How does a small protein grip a surface that offers mostly hydrocarbon? The site on this DUF4383 domain-containing protein was largely helical and rich in leucine, isoleucine, valine and phenylalanine, with only a few polar groups to help orient a partner. The starting partner was a helical minibinder of 92 residues. Every structure and binding effect described here was predicted by computation, and none was measured.

Target sequence: MSFTEIRLDEHQSSNRQPSKTQTIVRKFGAFMLSIGILGFVGPAVWGNDNDGFVNIEPGLFLGEFAINGRHSVLHVLVGLLGLQASRDPEAARQYMGFGTLFFGTFAAIGWREFGFERGVHMIGGFALDVWSNVAHTLLAAFSFLTAIKPDSQ

Starting binder: EYSDKELFINLFKFFVKDGFDPDNDDFLDFLKELAKTYKNKTDPEEFLEDVLEELKENPKYELFYELIKKIAEKNGSYAVELLKIIFFVVLR

Folding the sequences together gives this model.
Amino acid sequence: MSFTEIRLDEHQSSNRQPSKTQTIVRKFGAFMLSIGILGFVGPAVWGNDNDGFVNIEPGLFLGEFAINGRHSVLHVLVGLLGLQASRDPEAARQYMGFGTLFFGTFAAIGWREFGFERGVHMIGGFALDVWSNVAHTLLAAFSFLTAIKPDSQ
Amino acid sequence: EYSDKELFINLFKFFVKDGFDPDNDDFLDFLKELAKTYKNKTDPEEFLEDVLEELKENPKYELFYELIKKIAEKNGSYAVELLKIIFFVVLR
């Protein structure tokens, strides 16, 4: 097999349509990045005393779930990792494995520390509430199922 | 200059509707180039100042510049932390 034939095979492989997992991970990454960026935007975070454009204090993202500056940084990280991982089908699957552990750990800690107690709770510098526990649980389950599912298309 | 409402609406459009095409890596590639240029800056204030100036020079990402600038005005250490974490991720 000549060097040219090897290079052509590489180019054809890189020009293939993305796998289903790659598409899922890219959309997930974009979504997480958007939440992370918007989590610094004061009008998007409600229920605190912040009156400026930038919010880093605990509050409710669009009134729905707890977020603060540090939580938003993690969403930016997870989002960017997703966008980068989506460029390779194996990396995309590994990212969903990472997501299982990441979201599962946050969910487990949140359920353990405050369970169904209403309100915003500060755990390890992260603003969490019951709805973030639900979201993280569902994201962990989704990530797990995506990570173990055969990617036959 | 943007009012807070205008900046929020345009940031929402950029990151949720217009800025993230699943088949387009332009923003990620921009962040990688930015990270390569400034990854070795050790002084936090010089790092932040230099990165903000580079962001200002790229009108395609004006909304990202405005957001980072406003975060830096609120808390410079947070802006530095955020940028350094972004750079760490995109250079992997």
């Amino acid at each position: 097999m000549s060097f040219t034939e090897i290079r052509l095979d590489e180019h054809q492989s890189s020009n293939r349509q993305p796998s289903k997992t790659q598409t899922i991970v890219r959309k997930f990454g974009a979504f997480m990045l958007s939440i992370g960026i918007l989590g610094f935007v004061g009008p998007a975070v409600w229920g605190n005393d912040n009156d400026g454009f930038v919010n880093i204090e605990p509050g409710l993202f669009l009134g729905e779930f707890a977020i603060n500056g540090r939580h938003s940084v993690l969403h930016v990280l997870v989002g960017l990792l997703g966008l980068q991982a989506s460029r390779d089908p194996e990396a995309a699957r590994q990212y969903m494995g990472f997501g299982t552990l990441f979201f599962g750990t946050f969910a487990a800690i949140g359920w353990r520390e405050f369970g169904f107690e209403r309100g915003v709770h500060m755990i390890g510098g992260f603003a969490l509430d019951v709805w973030s526990n639900v979201a993280h649980t569902l994201l962990a389950a989704f990530s797990f199922l995506t990570a173990i599912k055969p990617d036959s298309q | 200059e943007y009012s807070d409402k205008e900046l929020f609406i345009n940031l929402f459009k950029f990151f949720v509707k217009d800025g993230f095409d699943p088949d387009n890596d332009d923003f990620l590639d921009f962040l990688k180039e930015l990270a390569k240029t400034y990854k070795n800056k050790t002084d936090p204030e010089e790092f932040l100042e230099d990165v903000l100036e580079e962001l200002k020079e790229n009108p395609k990402y004006e909304l990202f510049y405005e957001l980072i600038k406003k975060i830096a005005e609120k808390n410079g250490s947070y802006a530095v932390e955020l940028l350094k974490i972004i750079f760490f991720v995109v250079l992997r």

Initially, the binder's first helix lay against target residues from A30 to A44 and reached F53. Its fourth helix met target I37, F40, F53 and V54, and its fifth covered a patch including V76, L77, L80 and L81. On the second helix, binder D25 and D29 formed salt bridges with target arginines. Each mutant was made from, and compared with, the working design, meaning the best binder so far. All swaps were in the binder.

The first mutant, Y78F with I85L, was far superior by the score. On the fifth helix, Y78 had touched target F40, I56 and G69 and hydrogen-bonded to the backbone of R70. Phenylalanine gave up that bond, kept the other contacts and added target V73, while L85 met target L77 just as isoleucine had. A wholly nonpolar ring may have suited this pocket better, though the swaps were not tested apart. Both entered the working design.

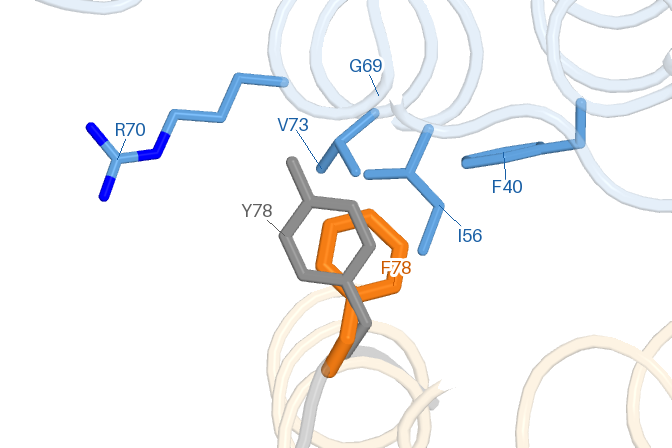
Y78F among target F40, I56, G69, R70 and V73, with the old side chain gray, the new one orange and target residues blue. The close-ups each come from a single predicted structure, whose polar contacts are dashed; the text goes by what most predictions agree on, which may be fewer bonds.

Combining F15Y and R92M left predicted affinity about the same. On the first helix, F15 had rested against target L33, S34 and I37; tyrosine met S34, I37 and L38, with a backbone hydrogen bond to S34. At the binder's end, methionine lost the backbone hydrogen bond from R92 to target Q84. Keeping a similar ring at position 15 apparently preserved the fit, but neither swap was adopted.

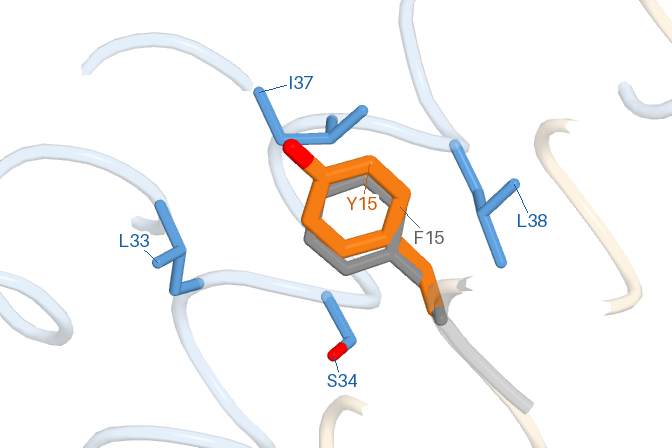
F15Y beside target L33, S34, I37 and L38.

With E1G and L55M, predicted affinity was higher. Neither the first residue nor position 55, on the third helix, had a steady target contact before or after. Elsewhere, binder F64 gained a contact with target I37. An indirect adjustment of the helices was possible, but the contacts did not establish a cause. Both swaps were carried forward.

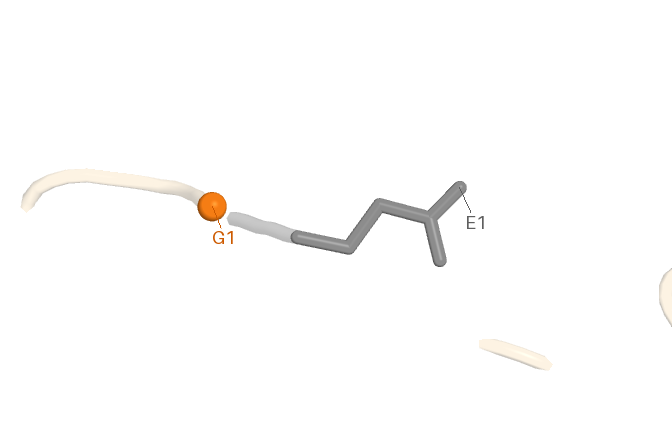
E1G, with no target residue near enough to be drawn.

The mutant carrying F8L and K74E was far inferior by the score. F8 had lain against target V41 and P43, whereas leucine met P43 and F53. On the fourth helix, K74 had reached target V54 and I56, but glutamate kept only V54. Lysine's long hydrocarbon stem can serve as a packing surface, so both swaps plausibly reduced nonpolar coverage. They were discarded.

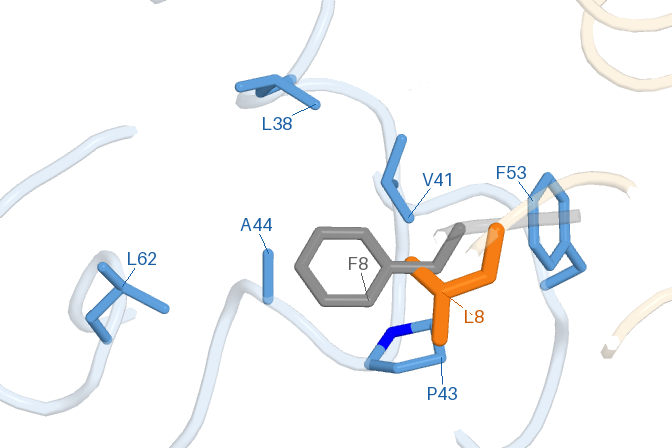
F8L with target L38, V41, P43, A44 and F53.

Together, F15E, L67W and V90H gave far lower predicted affinity. In the working design, F15 covered target L33, S34 and I37, binder L67 also met I37, and V90 touched target L80. The mutant could not be placed reliably, so its contacts were unknown. Burying a carboxylate or a polar histidine against hydrocarbon is generally costly, and tryptophan may have added crowding. None was kept.

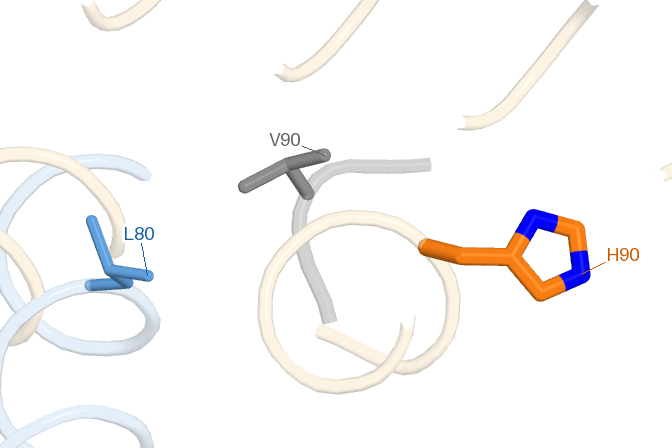
V90H near target L80, with the mutant laid onto the earlier design's pose.

E54K paired with R92N was inferior by the score. Position 54 made no steady target contact with either charge, and position 92 only grazed target Q84 as arginine or asparagine. These contacts did not explain the decline, and the working design stood.

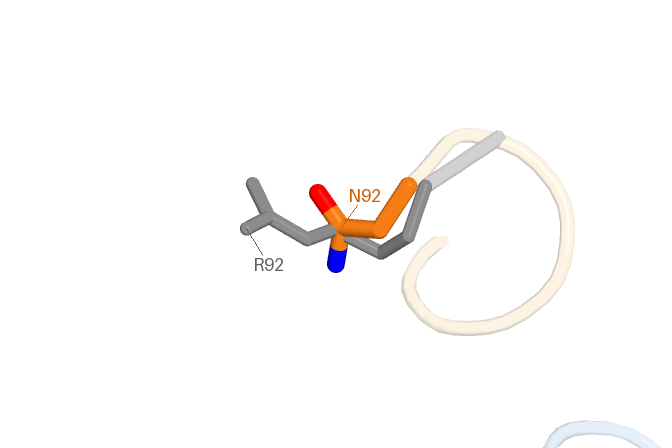
R92N, with no target residue close enough to show.

Predicted affinity was far lower for L31A, K70M and F78I. Alanine lost the contact that L31 had made with target L80, and position 70 shifted from target F53 to V54. Where F78 had touched target F40, I56, G69 and V73, isoleucine retained only I56. All the replacements were nonpolar, suggesting that hydrophobicity could not substitute for reach and shape. The mutant was set aside.

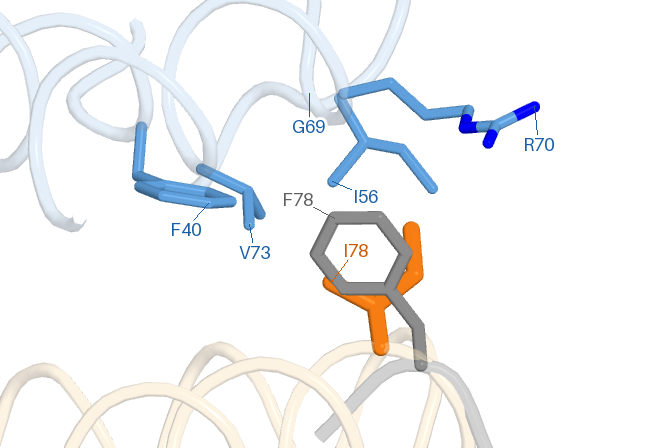
F78I among target F40, I56, G69, R70 and V73.

The combination of F20I, L82R and L85M proved far inferior by the score. F20 had contacted target A30, L33 and L83, while binder L82 sat against target F40 and V73, and binder L85 against target L77. No dependable arrangement emerged for the mutant, which was dropped. Arginine's charge in a nonpolar patch was one likely cost, although losing the ring at position 20 could also have mattered.

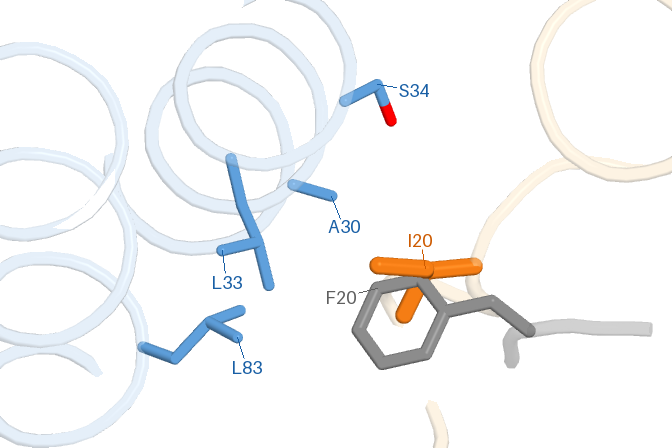
F20I beside target A30, L33, S34 and L83.

Introducing L67K and K74G made predicted affinity much lower. These fourth-helix positions had supplied leucine against target I37 and lysine against target V54 and I56; afterward, the binder's placement was uncertain. The first swap brought charge to a hydrocarbon contact, and the second removed a side chain and may have loosened the helix, as glycine often does. Neither was retained.

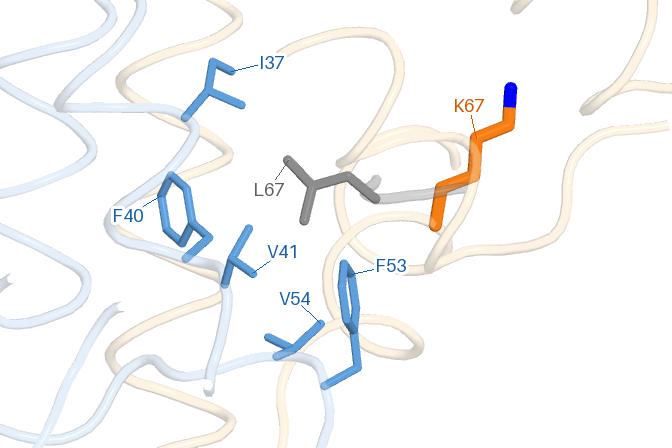
L67K near target I37, F40, V41, F53 and V54, with the mutant overlaid on the earlier design's pose.

By the score, the mutant with L7E, F8L and L31M was far inferior. L7 had touched target F53, the F8 ring had met target V41 and P43, and L31 had reached target L80. The new complex was too uncertain to interpret. A charge beside a shrunken side chain may have weakened the first helix's nonpolar face, and the working design stayed as it was.

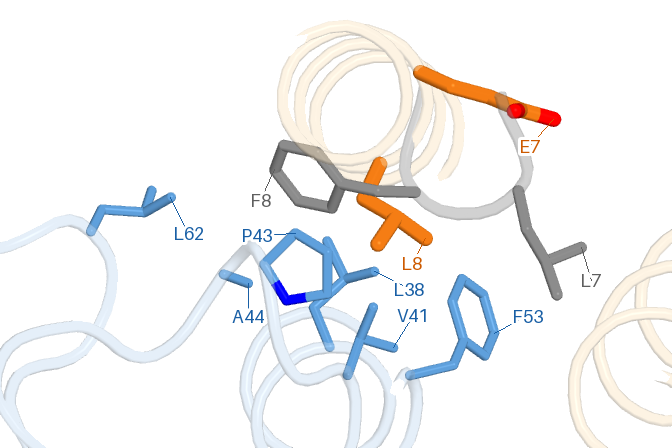
F8L and L7E with target L38, V41, P43, A44 and F53.

F8L, F15E and F64W jointly produced far lower predicted affinity. L8 touched target F53 in place of V41 and P43. E15 hydrogen-bonded to target S34 but lost L33 and I37, while W64 met target I37 as phenylalanine had. Binder L67 and L82 also lost their respective contacts with target I37 and F40. Satisfying the serine apparently could not repay so much lost packing, and the swaps were rejected.

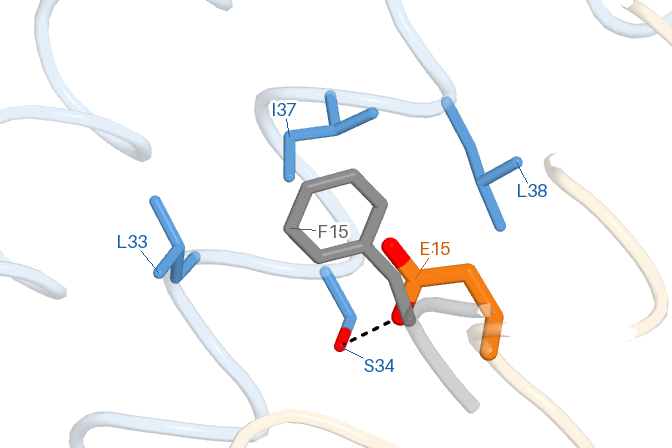
F15E beside target L33, S34, I37 and L38.

For D23E with D25S, predicted affinity was lower. Loop position 23 only brushed target R26 in either form. D25, however, had formed salt bridges with target R26 and R87, and neutral serine kept just a marginal contact with R87. Lost charge pairing was the likeliest explanation, so even this oily site seemed to reward a well-placed acid. Both aspartates stayed.

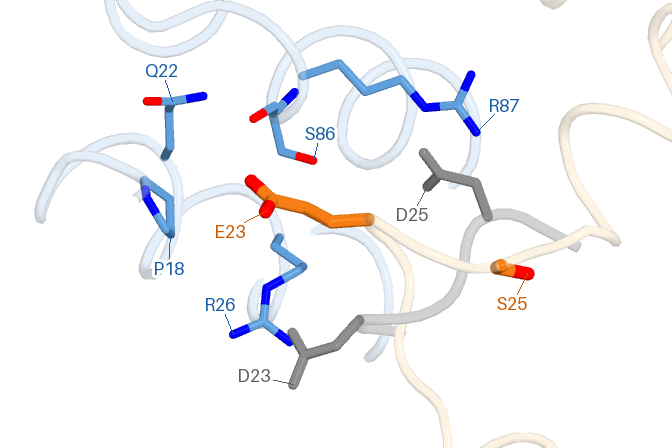
D25S and D23E with target residues including Q22, R26, S86 and R87.

A mutant bearing D4E, L11T and L82W came out far inferior by the score. D4 and L11 had both leaned on target F53, and L82 on target F40 and V73. No trustworthy binding geometry was found. Threonine offered less nonpolar surface, and tryptophan may have been too bulky for leucine's place. These swaps went no further.

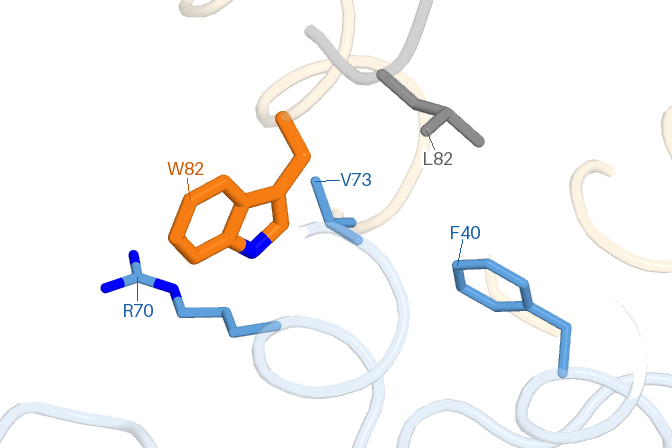
L82W near target F40, R70 and V73, with the mutant placed on the earlier design's pose.

Predicted affinity was much lower with D4W, F8Y and L82F. The original residues had met target F53, the V41 and P43 pair, and the F40 and V73 pair, respectively. Their replacements could not be located with confidence and were not kept. Each added bulk, so crowding was plausible. Leucine seemed well matched to position 82, though its alternatives had always come with other swaps.

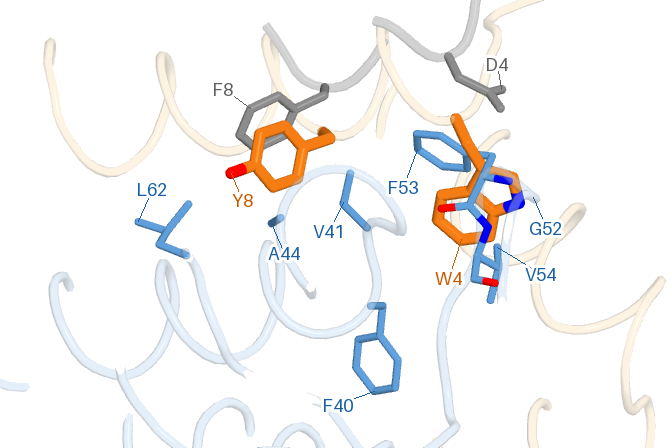
F8Y and D4W near target F40, V41, A44, F53 and V54, with the mutant laid onto the earlier design's pose.

The mutant combining G19I, E54K and N75D was superior by the score. Glycine 19 had made no steady target contact, whereas isoleucine reached target A30 and L33. Position 54 still lacked a steady contact, and position 75 still only skimmed target I56. Along the first helix, D4 moved from target F53 to P43 and L7 gained target V41 and P43, while L11 lost target F53 and F15 lost target L33. Covering unused nonpolar surface with I19 was a reasonable explanation, though no mutant isolated it. All three swaps joined the working design.

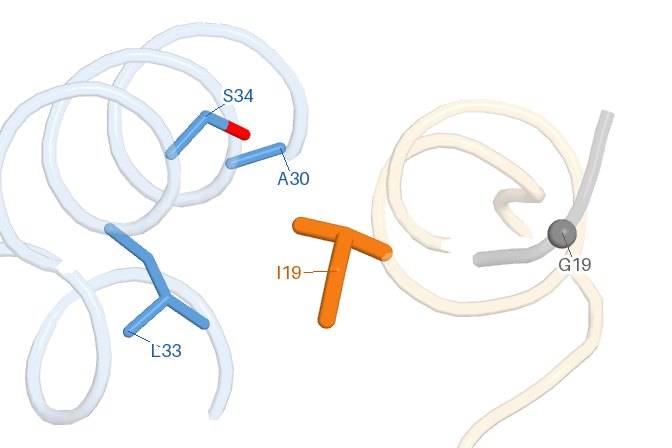
G19I beside target A30, L33 and S34, with the old binder laid onto the new pose.

Making I19W, N24V and D75H left predicted affinity far lower. Tryptophan kept target A30 and L33 and added L83. Valine also met target L83, but the backbone hydrogen bond from N24 to target R26 disappeared. Histidine made fuller contact with target I56 than aspartate had. Meanwhile, binder D4 lost target P43, and L7 lost target V41 and P43. The local gains may have displaced the other end of the first helix, and the swaps were not adopted.

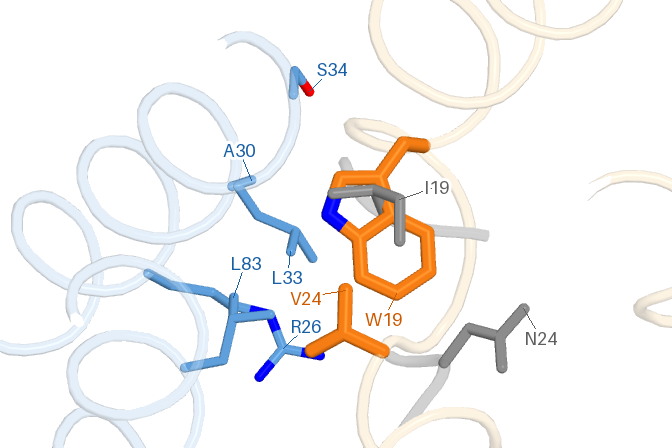
I19W and N24V with target R26, A30, L33, S34 and L83.

L7F together with F15W was inferior by the score. L7 had spanned target V41, P43 and F53, but phenylalanine kept only F53. At position 15, tryptophan retained target I37 and lost S34. Binder D4 and F8 also lost target P43, and F8 lost target A44. The larger side chains may have held the helix away from the surface. Neither was carried forward.

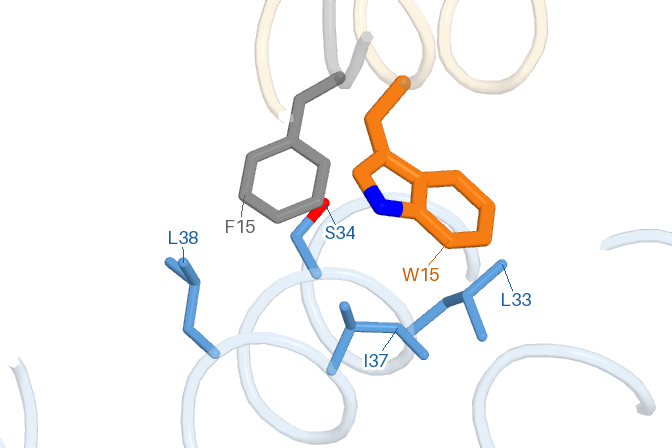
F15W beside target L33, S34, I37 and L38.

The best design overall carried E1G, G19I, E54K, L55M, N75D, Y78F and I85L. It was far superior to the start by the score, and its interface was predicted with confidence.

Final binder: GYSDKELFINLFKFFVKDIFDPDNDDFLDFLKELAKTYKNKTDPEEFLEDVLEKMKENPKYELFYELIKKIAEKDGSFAVELLKLIFFVVLR

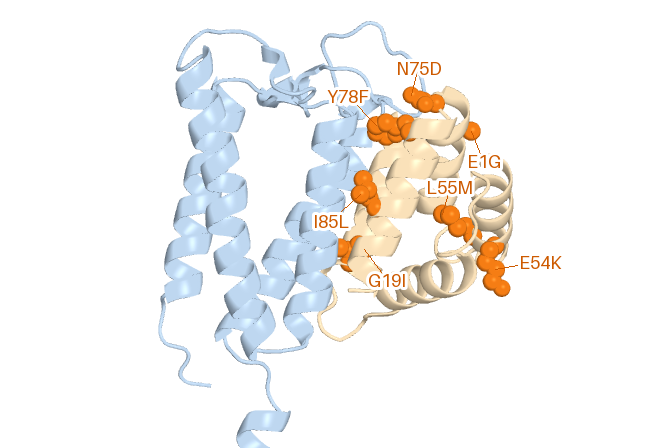
The whole final complex, with the target pale blue, the binder pale orange and side chains that differ from the start as orange spheres.

The predictions favored a broad nonpolar face with carefully sized side chains, although the grouped swaps left individual contributions uncertain. On the binder's first helix, that meant leucine at 7 and phenylalanine at 8 around target V41 and P43, phenylalanine or perhaps tyrosine at 15 over target S34 and I37, and isoleucine at 19 with phenylalanine at 20 near target A30. On the fifth, it meant phenylalanine at 78 and leucine at 82 against target F40 and V73, followed by aliphatic residues at 85, 86, 89 and 90 along target V76 to L81. The favored design also kept leucines at 31 and 67, a long lysine at 74, and aspartate at 25 to pair with target R26 and R87. The predictions disfavored combinations that removed those salt bridges, put new charge on nonpolar patches, trimmed the contacting rings, or added bulk where a smaller side chain already fitted.